Shaping a Minibinder Against a YkgJ Family Protein

The starting design is a 76-residue helical minibinder that lays its second and third helices against a YkgJ family cysteine cluster protein from Desulfobacterales. All structures and binding outcomes here are computed predictions, with no experimental measurement behind them.

Target: MVPQEIDKAKAFYDAHGSALREDQRVHELLENYRKAIARTYEAMAEEGVLKACSQCAQGPSGSCCFEGVEDWYDPVLLLINLLLDVPLPSQREIPEACFFVGQGGCKLRGRYAFCVNFLCPKLSTGTKNGKLLRTTGEELLCGWELEREIRRRIASRTGQDLSQREVRL

Starting binder: DPFRLSPEAQEFAQRVQRRLSRASPKEAPRIIREAYDAARRLADKKPPDQRRDFFYAFLPLFQENQEDIAKLFPPQ

In silico complex, binder last:
Amino acid sequence: MVPQEIDKAKAFYDAHGSALREDQRVHELLENYRKAIARTYEAMAEEGVLKACSQCAQGPSGSCCFEGVEDWYDPVLLLINLLLDVPLPSQREIPEACFFVGQGGCKLRGRYAFCVNFLCPKLSTGTKNGKLLRTTGEELLCGWELEREIRRRIASRTGQDLSQREVRL
Amino acid sequence: DPFRLSPEAQEFAQRVQRRLSRASPKEAPRIIREAYDAARRLADKKPPDQRRDFFYAFLPLFQENQEDIAKLFPPQ
């Protein structure tokens, strides 16, 4: 479950983090992903998504960050968060909500596709410009390219095939 | 179409939408993960300049099905 996946991500980071940061291709992909995440955040702020998400989280559905969404995060995506300088929590902050959400919102920067794309129901009728579509699509693409290269690098160093674990997600 | 998804990416999004519309709450997390995995596999088969469409498909897919998708992940 999530605590075990966090422990695996920390172990990958301890064993491979320095080599991954020093790899020129991984560094380029990590910076591309960091910029794509920032662009999505800016687009969400411009569209009023951040304010509406705060209002939605106070509602009865709490629709953005369900308990159980954390099960969609595998060790490599969690490792990517460590490479983005995001600490991983050791305990759930908000009962009955996602392991990774706190009072300030999601604690992760590298987020799973559902988390990047799912909008509060209040926003579904108002959001229509292509900028948000482009930024979320670019974020997912950049994240996938980074993840793919990290898996290849760890497999090369250890002889361990990580692709099967990720494909099963 | 302002999003300009390729016909292949549009067909992909429609297949995911049909599967989600028929899903029980138990199946929806698996279907979403399989859809994202399929998008990654389709993109892997394309030259770099043709990969974006499969990742661009997710926001409109979620927007078009948001109420139904939300029902698949309660706690309410």
């Amino acid at each position: 479950m999530v605590p075990q996946e966090i422990d695996k991500a920390k172990a990958f980071y301890d064993a491979h983090g320095s080599a991954l940061r020093e790899d020129q291709r991984v560094h380029e992909l990590l910076e591309n992903y960091r910029k794509a995440i920032a662009r999505t955040y800016e687009a969400m702020a411009e569209e009023g998504v951040l304010k509406a998400c705060s209002q939605c989280a106070q509602g009865p559905s709490g629709s953005c960050c369900f308990e159980g969404v954390e099960d969609w995060y595998d060790p490599v995506l969690l490792l990517i968060n460590l490479l983005l300088d995001v600490p991983l929590p050791s305990q759930r902050e908000i009962p009955e909500a996602c392991f990774f959400v706190g009072q300030g919102g999601c604690k992760l920067r590298g987020r799973y596709a559902f988390c990047v794309n799912f909008l509060c129901p209040k926003l579904s009728t108002g959001t229509k410009n292509g900028k948000l579509l482009r930024t979320t699509g670019e974020e997912l693409l950049c994240g996938w390219e980074l993840e793919r290269e990290i898996r290849r690098r760890i497999a090369s160093r250890t002889g361990q095939d990580l692709s099967q674990r990720e494909v099963r997600l | 179409d302002p999003f300009r998804l390729s016909p292949e990416a549009q067909e992909f999004a429609q297949r995911v939408q049909r599967r989600l519309s028929r899903a029980s709450p138990k199946e929806a997390p698996r279907i979403i993960r399989e859809a994202y995995d399929a998008a990654r596999r389709l993109a892997d088969k394309k030259p770099p300049d043709q990969r974006r469409d499969f990742f661009y498909a997710f926001l409109p897919l979620f927007q078009e099905n948001q109420e139904d998708i939300a029902k698949l992940f309660p706690p309410q």

Residues numbered above 100 belong to the target, and lower numbers to the binder unless stated otherwise. Helix 2 runs from the target's Trp72 past Tyr112 to Trp144. Helix 3 follows the target helix bearing Leu133, Leu140 and Leu141, then reaches Phe114 and Phe118. Each trial modifies the best design so far, the incumbent, and its substitutions carry forward only if it does better.

Trial 1 puts tyrosine in place of both Phe3, which rests on Leu133 from the opening loop, and Phe58, which grazes Asn117 and Leu140 from helix 3. Predicted binding is reduced. Tyr58 settles on Ala113, but Tyr3 scarcely reaches Leu133, and Phe55 loses Leu140. Looser packing may be responsible, though neither substitution can be singled out.

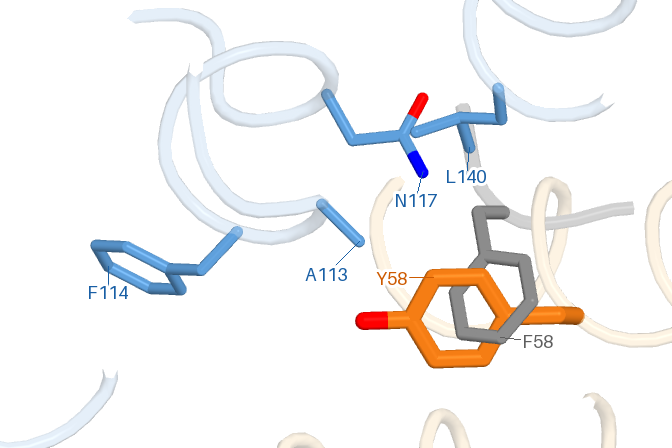
Tyrosine (orange) in place of Phe58 (gray), with target residues Ala113, Asn117 and Leu140 (blue). Each close-up shows one of several predicted models, with close polar atoms joined by dashes; the text follows the consensus of the predictions, so the two can differ.

Trial 2 puts phenylalanine in place of Tyr36, which lies against Tyr112 and Ala113 from helix 2. In helix 3, leucine replaces Pro60 and arginine replaces Glu67, neither previously in steady contact. The set is predicted to stabilize the complex and is kept. Phe36 adds Phe114, Leu60 meets Leu133, and Arg67 reaches Thr125. Broader packing and the removal of a proline from a helix could both contribute.

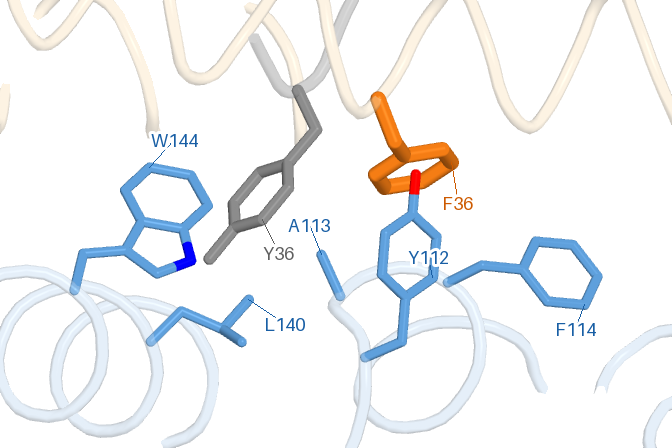
Phenylalanine in place of Tyr36, with the target's Tyr112, Ala113 and Phe114.

Trial 3 alters helix 2, with valine in place of Ile32 and lysine in place of Arg40. Ile32 touches the target's Trp72 and Phe114, while Arg40 lies on Trp144, pairs with Glu147 and hydrogen-bonds to Gln164. Predicted binding is improved, and both carry forward. Val32 keeps the same partners. Lys40 retains Trp144 and the salt bridge without crowding the positive Arg151, so reduced repulsion is a possible reason.

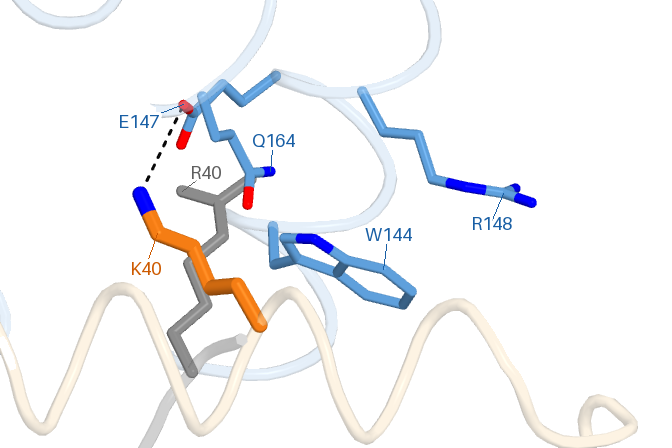
Lysine in place of Arg40, with the target's Trp144, Glu147 and Gln164.

Trial 4 tries valine in place of Lys40, the partner of Trp144 and Glu147. Predicted binding is greatly reduced. Valine still touches Trp144 but cannot form a salt bridge, and some packing elsewhere is lost. The site probably prefers a long, positive side chain to a short, branched one that also fits helices less well.

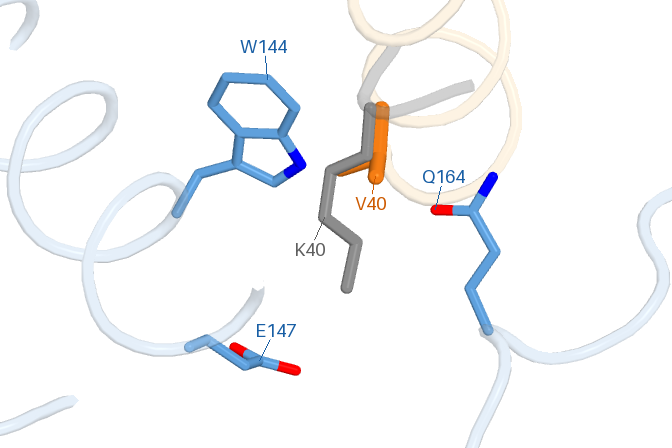
Valine in place of Lys40, with the target's Trp144 and Glu147.

Trial 5 combines tyrosine in place of Phe3, on Leu133, with alanine in place of Pro74 and Pro75, tail residues touching the target's Phe66 and Ser63 respectively. Together they are predicted to destabilize the complex. None of the new residues holds a steady contact. The rigid prolines may help position the tail, but the change at position 3 could also matter.

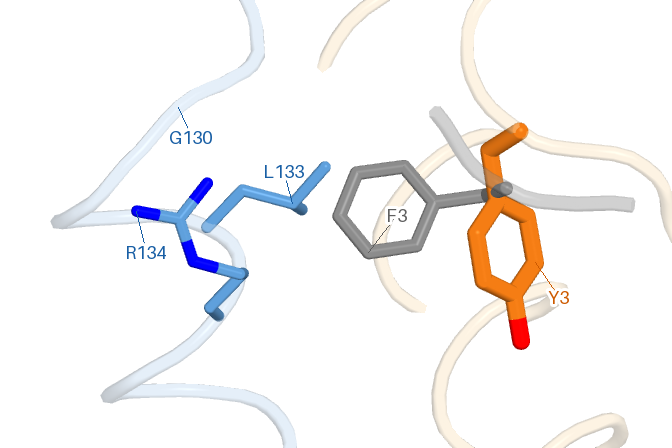
Tyrosine in place of Phe3, with the target's Leu133 and Arg134.

Trial 6 puts glutamate in place of Pro74 alone, where it meets the target's Phe66. Predicted binding is reduced. Glu74 finds no lasting partner, just as alanine did not, suggesting that proline's nonpolar ring suits this aromatic neighbour.

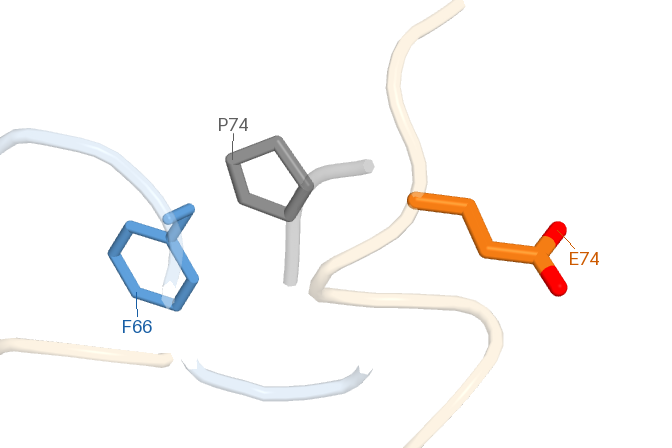
Glutamate in place of Pro74, with the target's Phe66.

Trial 7 puts glutamine in place of Arg51, histidine in place of Leu59 and tryptophan in place of Phe62, all in helix 3. Arg51 touches Trp144; Leu59 sits among Asn117, Leu133, Thr136 and Leu140; Phe62 meets Phe114 and Asn117. The result is a large reduction in predicted binding. Gln51 keeps Trp144, Trp62 adds Phe118, and His59 hydrogen-bonds to Asn117 and Thr136 but loses Leu140. Burying a polar ring or fitting a bulkier one may cost more than these contacts return.

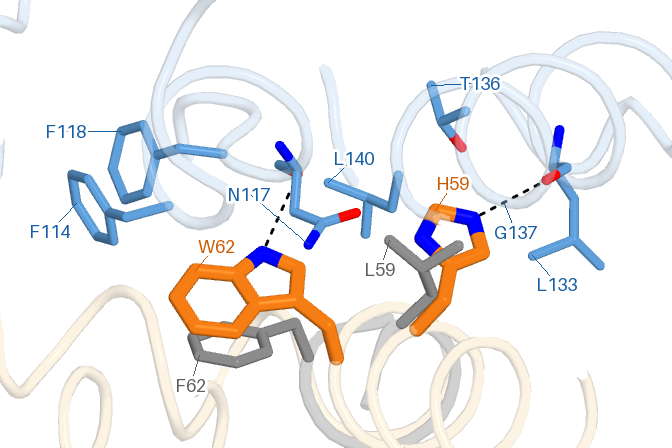
Histidine in place of Leu59 and tryptophan in place of Phe62, with the target's Phe114, Asn117, Thr136 and Leu140.

Trial 8 introduces isoleucine in place of Asp44, asparagine in place of Tyr56 and threonine in place of Pro75. Asp44 touches Trp144 and pairs with Arg148, Tyr56 hydrogen-bonds to Glu138 and the Arg134 backbone, and Pro75 meets the target's Ser63. This is predicted to destabilize the complex severely. Ile44 keeps its neighbours without the salt bridge, while the other two disengage. The lost polar interactions are a plausible cause.

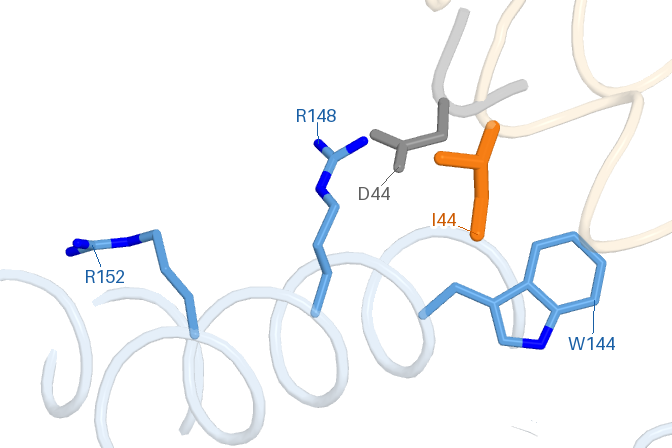
Isoleucine in place of Asp44, with the target's Trp144 and Arg148.

Trial 9 has glutamate in place of Arg15, leucine in place of Pro29 and isoleucine in place of Phe73. Arg15 brushes Leu169 from helix 1, Pro29 meets the target's Trp72, and Phe73 touches the target's Phe66, Trp72 and Phe114. Predicted binding is essentially unchanged, so the incumbent stays. Glu15 has no steady partner, Leu29 only skims the tryptophan, and Ile73 exchanges it for Phe118. Gains elsewhere may offset the losses.

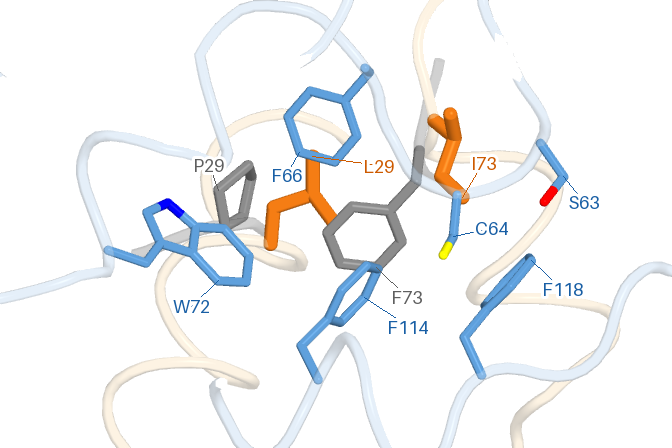
Isoleucine in place of Phe73 and leucine in place of Pro29, with the target's Phe66, Trp72, Phe114 and Phe118.

Trial 10 tests leucine in place of Gln63, a helix 3 residue in light contact with Lys128 and Leu133. Predicted binding is reduced. Leu63 sits more firmly on Leu133, so the contacts do not explain the loss.

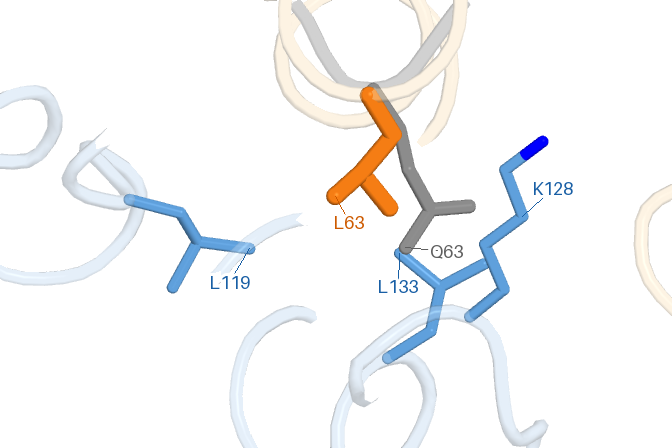
Leucine in place of Gln63, with the target's Lys128 and Leu133.

Trial 11 puts only tyrosine in place of Phe58, which now rests on Ala113. It is predicted to stabilize the complex and joins the incumbent. Tyr58 merely brushes Ala113 and Asn117, offering no clear explanation, although helix 2 gains contacts with Val167 and Leu169. The result casts suspicion on Tyr3 in trial 1, but the surrounding design has changed since.

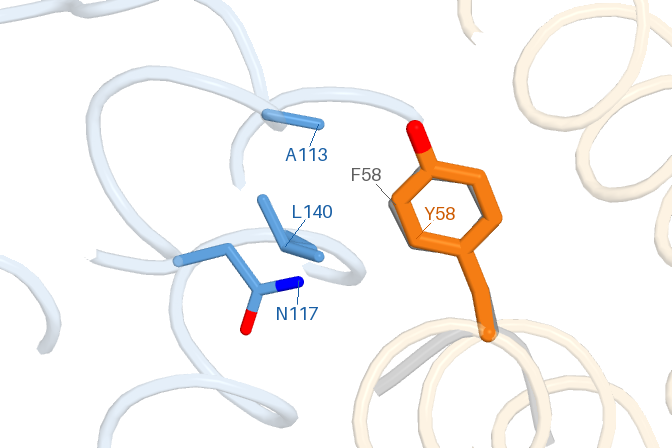
Tyrosine in place of Phe58, with the target's Ala113, Asn117 and Leu140.

Trial 12 puts phenylalanine in place of Arg52, which pairs with Glu138 and touches Leu141 from helix 3. Predicted binding is reduced. The ring spreads over Arg134, Gly137, Glu138 and Leu141, but in this setting the added packing apparently fails to repay the lost salt bridge and contacts elsewhere.

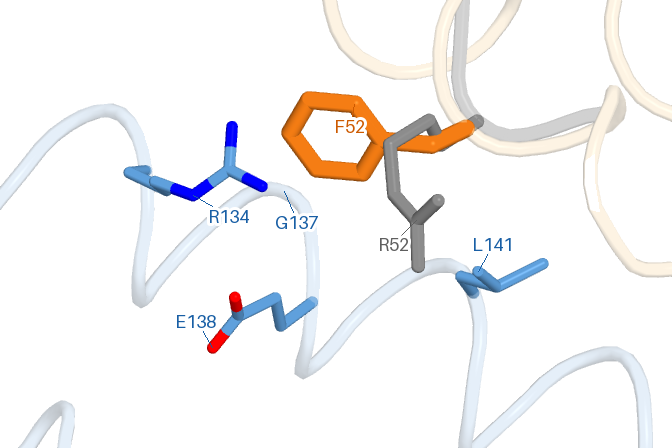
Phenylalanine in place of Arg52, with the target's Glu138 and Leu141.

Trial 13 again puts phenylalanine in place of Arg52, along with glycine in place of Leu59, which touches Asn117, Leu133, Thr136 and Leu140, and glutamine in place of Ala70, on Pro121. Predicted binding is improved, and all three are kept. Phe52 covers Arg134, Gly137 and Glu138, Gly59 makes little contact, and Gln70 stays on Pro121. Phe36 gains Leu140, Phe55 gains Gly137 and Tyr56 gains Leu133, although Lys40 loses its salt bridge. Removing the leucine may let the helices settle closer. Since Phe52 alone did worse, the gain depends on at least one companion.

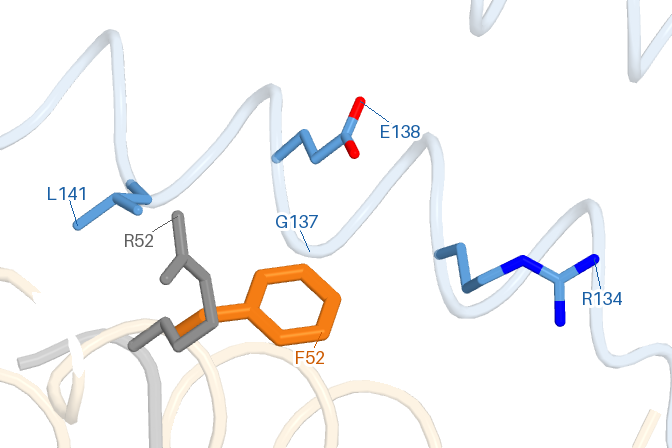
Phenylalanine in place of Arg52, with the target's Arg134, Gly137 and Glu138.

Trial 14 puts glutamine in place of Phe55, valine in place of Leu60 and methionine in place of Gln63. Phe55 spans Gly137, Leu140, Leu141 and Trp144; the others touch Leu133, and Gln63 also hydrogen-bonds to the Asn129 backbone. Predicted binding is sharply reduced. Val60 retains Leu133, but Gln55 and Met63 make only glancing contacts. Losing the aromatic cover, the hydrogen bond or both probably accounts for this.

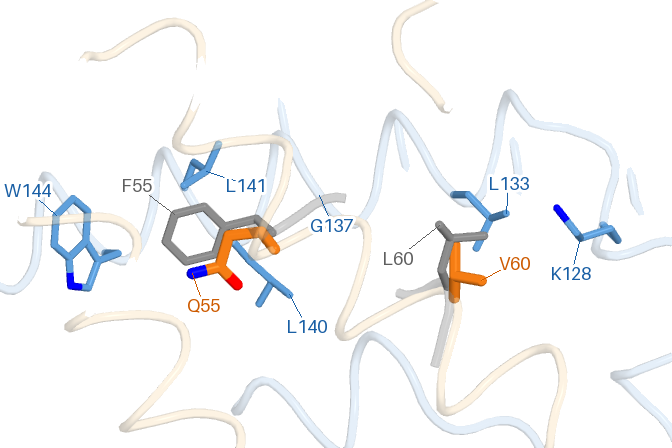
Glutamine in place of Phe55 and valine in place of Leu60, with the target's Leu133, Leu140, Leu141 and Trp144.

Trial 15 has glutamate in place of Asp1, which lacks a steady contact, valine in place of Phe55 on its hydrophobic patch, and phenylalanine in place of Tyr56, on Leu133 and Arg134. The combination is predicted to destabilize the complex greatly. Glu1 stays free and Phe56 keeps both partners, but Val55 falls short of Trp144. That gap is a likely contributor, though the missing hydroxyl may also count.

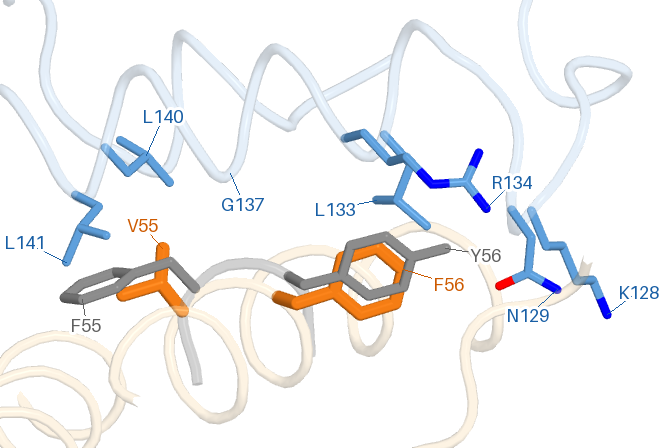
Valine in place of Phe55 and phenylalanine in place of Tyr56, with the target's Leu133, Arg134, Leu140 and Leu141.

Trial 16 puts tyrosine in place of Arg33, which touches the target's Trp72 and Tyr112, and tryptophan in place of both Phe55 and Tyr56, which together reach from Leu133 to Trp144. Predicted binding is heavily reduced. Tyr33 and Trp55 keep their partners, but Trp56 loses Leu133, Phe36 loses Leu140, and the tail prolines leave the target's Phe66. The larger rings may disturb a close fit.

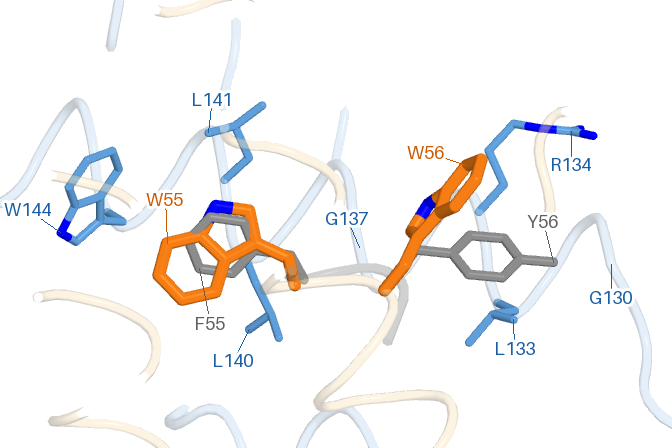
Tryptophan in place of Phe55 and Tyr56, with the target's Leu133, Arg134, Leu140 and Trp144.

The best design is the incumbent from trial 13, carrying Val32, Phe36, Lys40, Phe52, Tyr58, Gly59, Leu60, Arg67 and Gln70. Its predicted binding is greatly improved over the start, and its interface is modelled with confidence.

Final binder: DPFRLSPEAQEFAQRVQRRLSRASPKEAPRIVREAFDAAKRLADKKPPDQRFDFFYAYGLLFQENQRDIQKLFPPQ

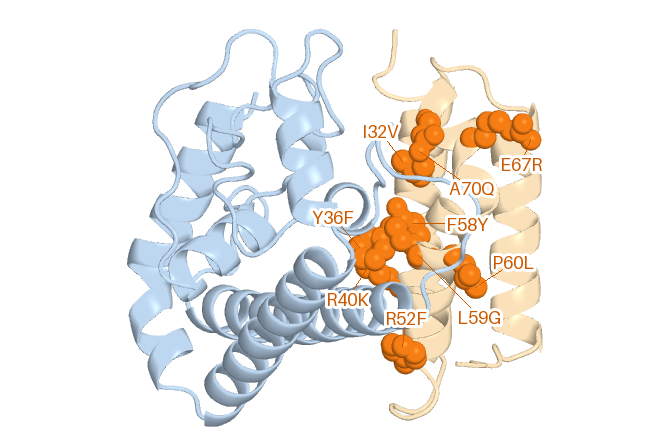
The final complex, with the target pale blue, the binder pale orange and the side chains that differ from the start as orange spheres.

Against this target, the predictions favor a close-fitting hydrophobic face. Phe55 and Phe36 cover the surface around Leu140, Tyr56 and Leu60 meet Leu133, and Phe62 and Phe73 lie against Phe114 and Phe118. Around that core they favor a long, positive residue at 40, tyrosine at 58, glutamine at 63, proline at 74 and, less certainly, aspartate at 44 opposite Arg148. Phenylalanine at 52 is favored only in the design that also has Gly59 and Gln70. The predictions argue directly against valine at 40, leucine at 63 and glutamate at 74. On the weaker evidence of combined substitutions, they also discourage tyrosine at 3, histidine at 59, and a smaller, polar or bulkier residue in place of Phe55.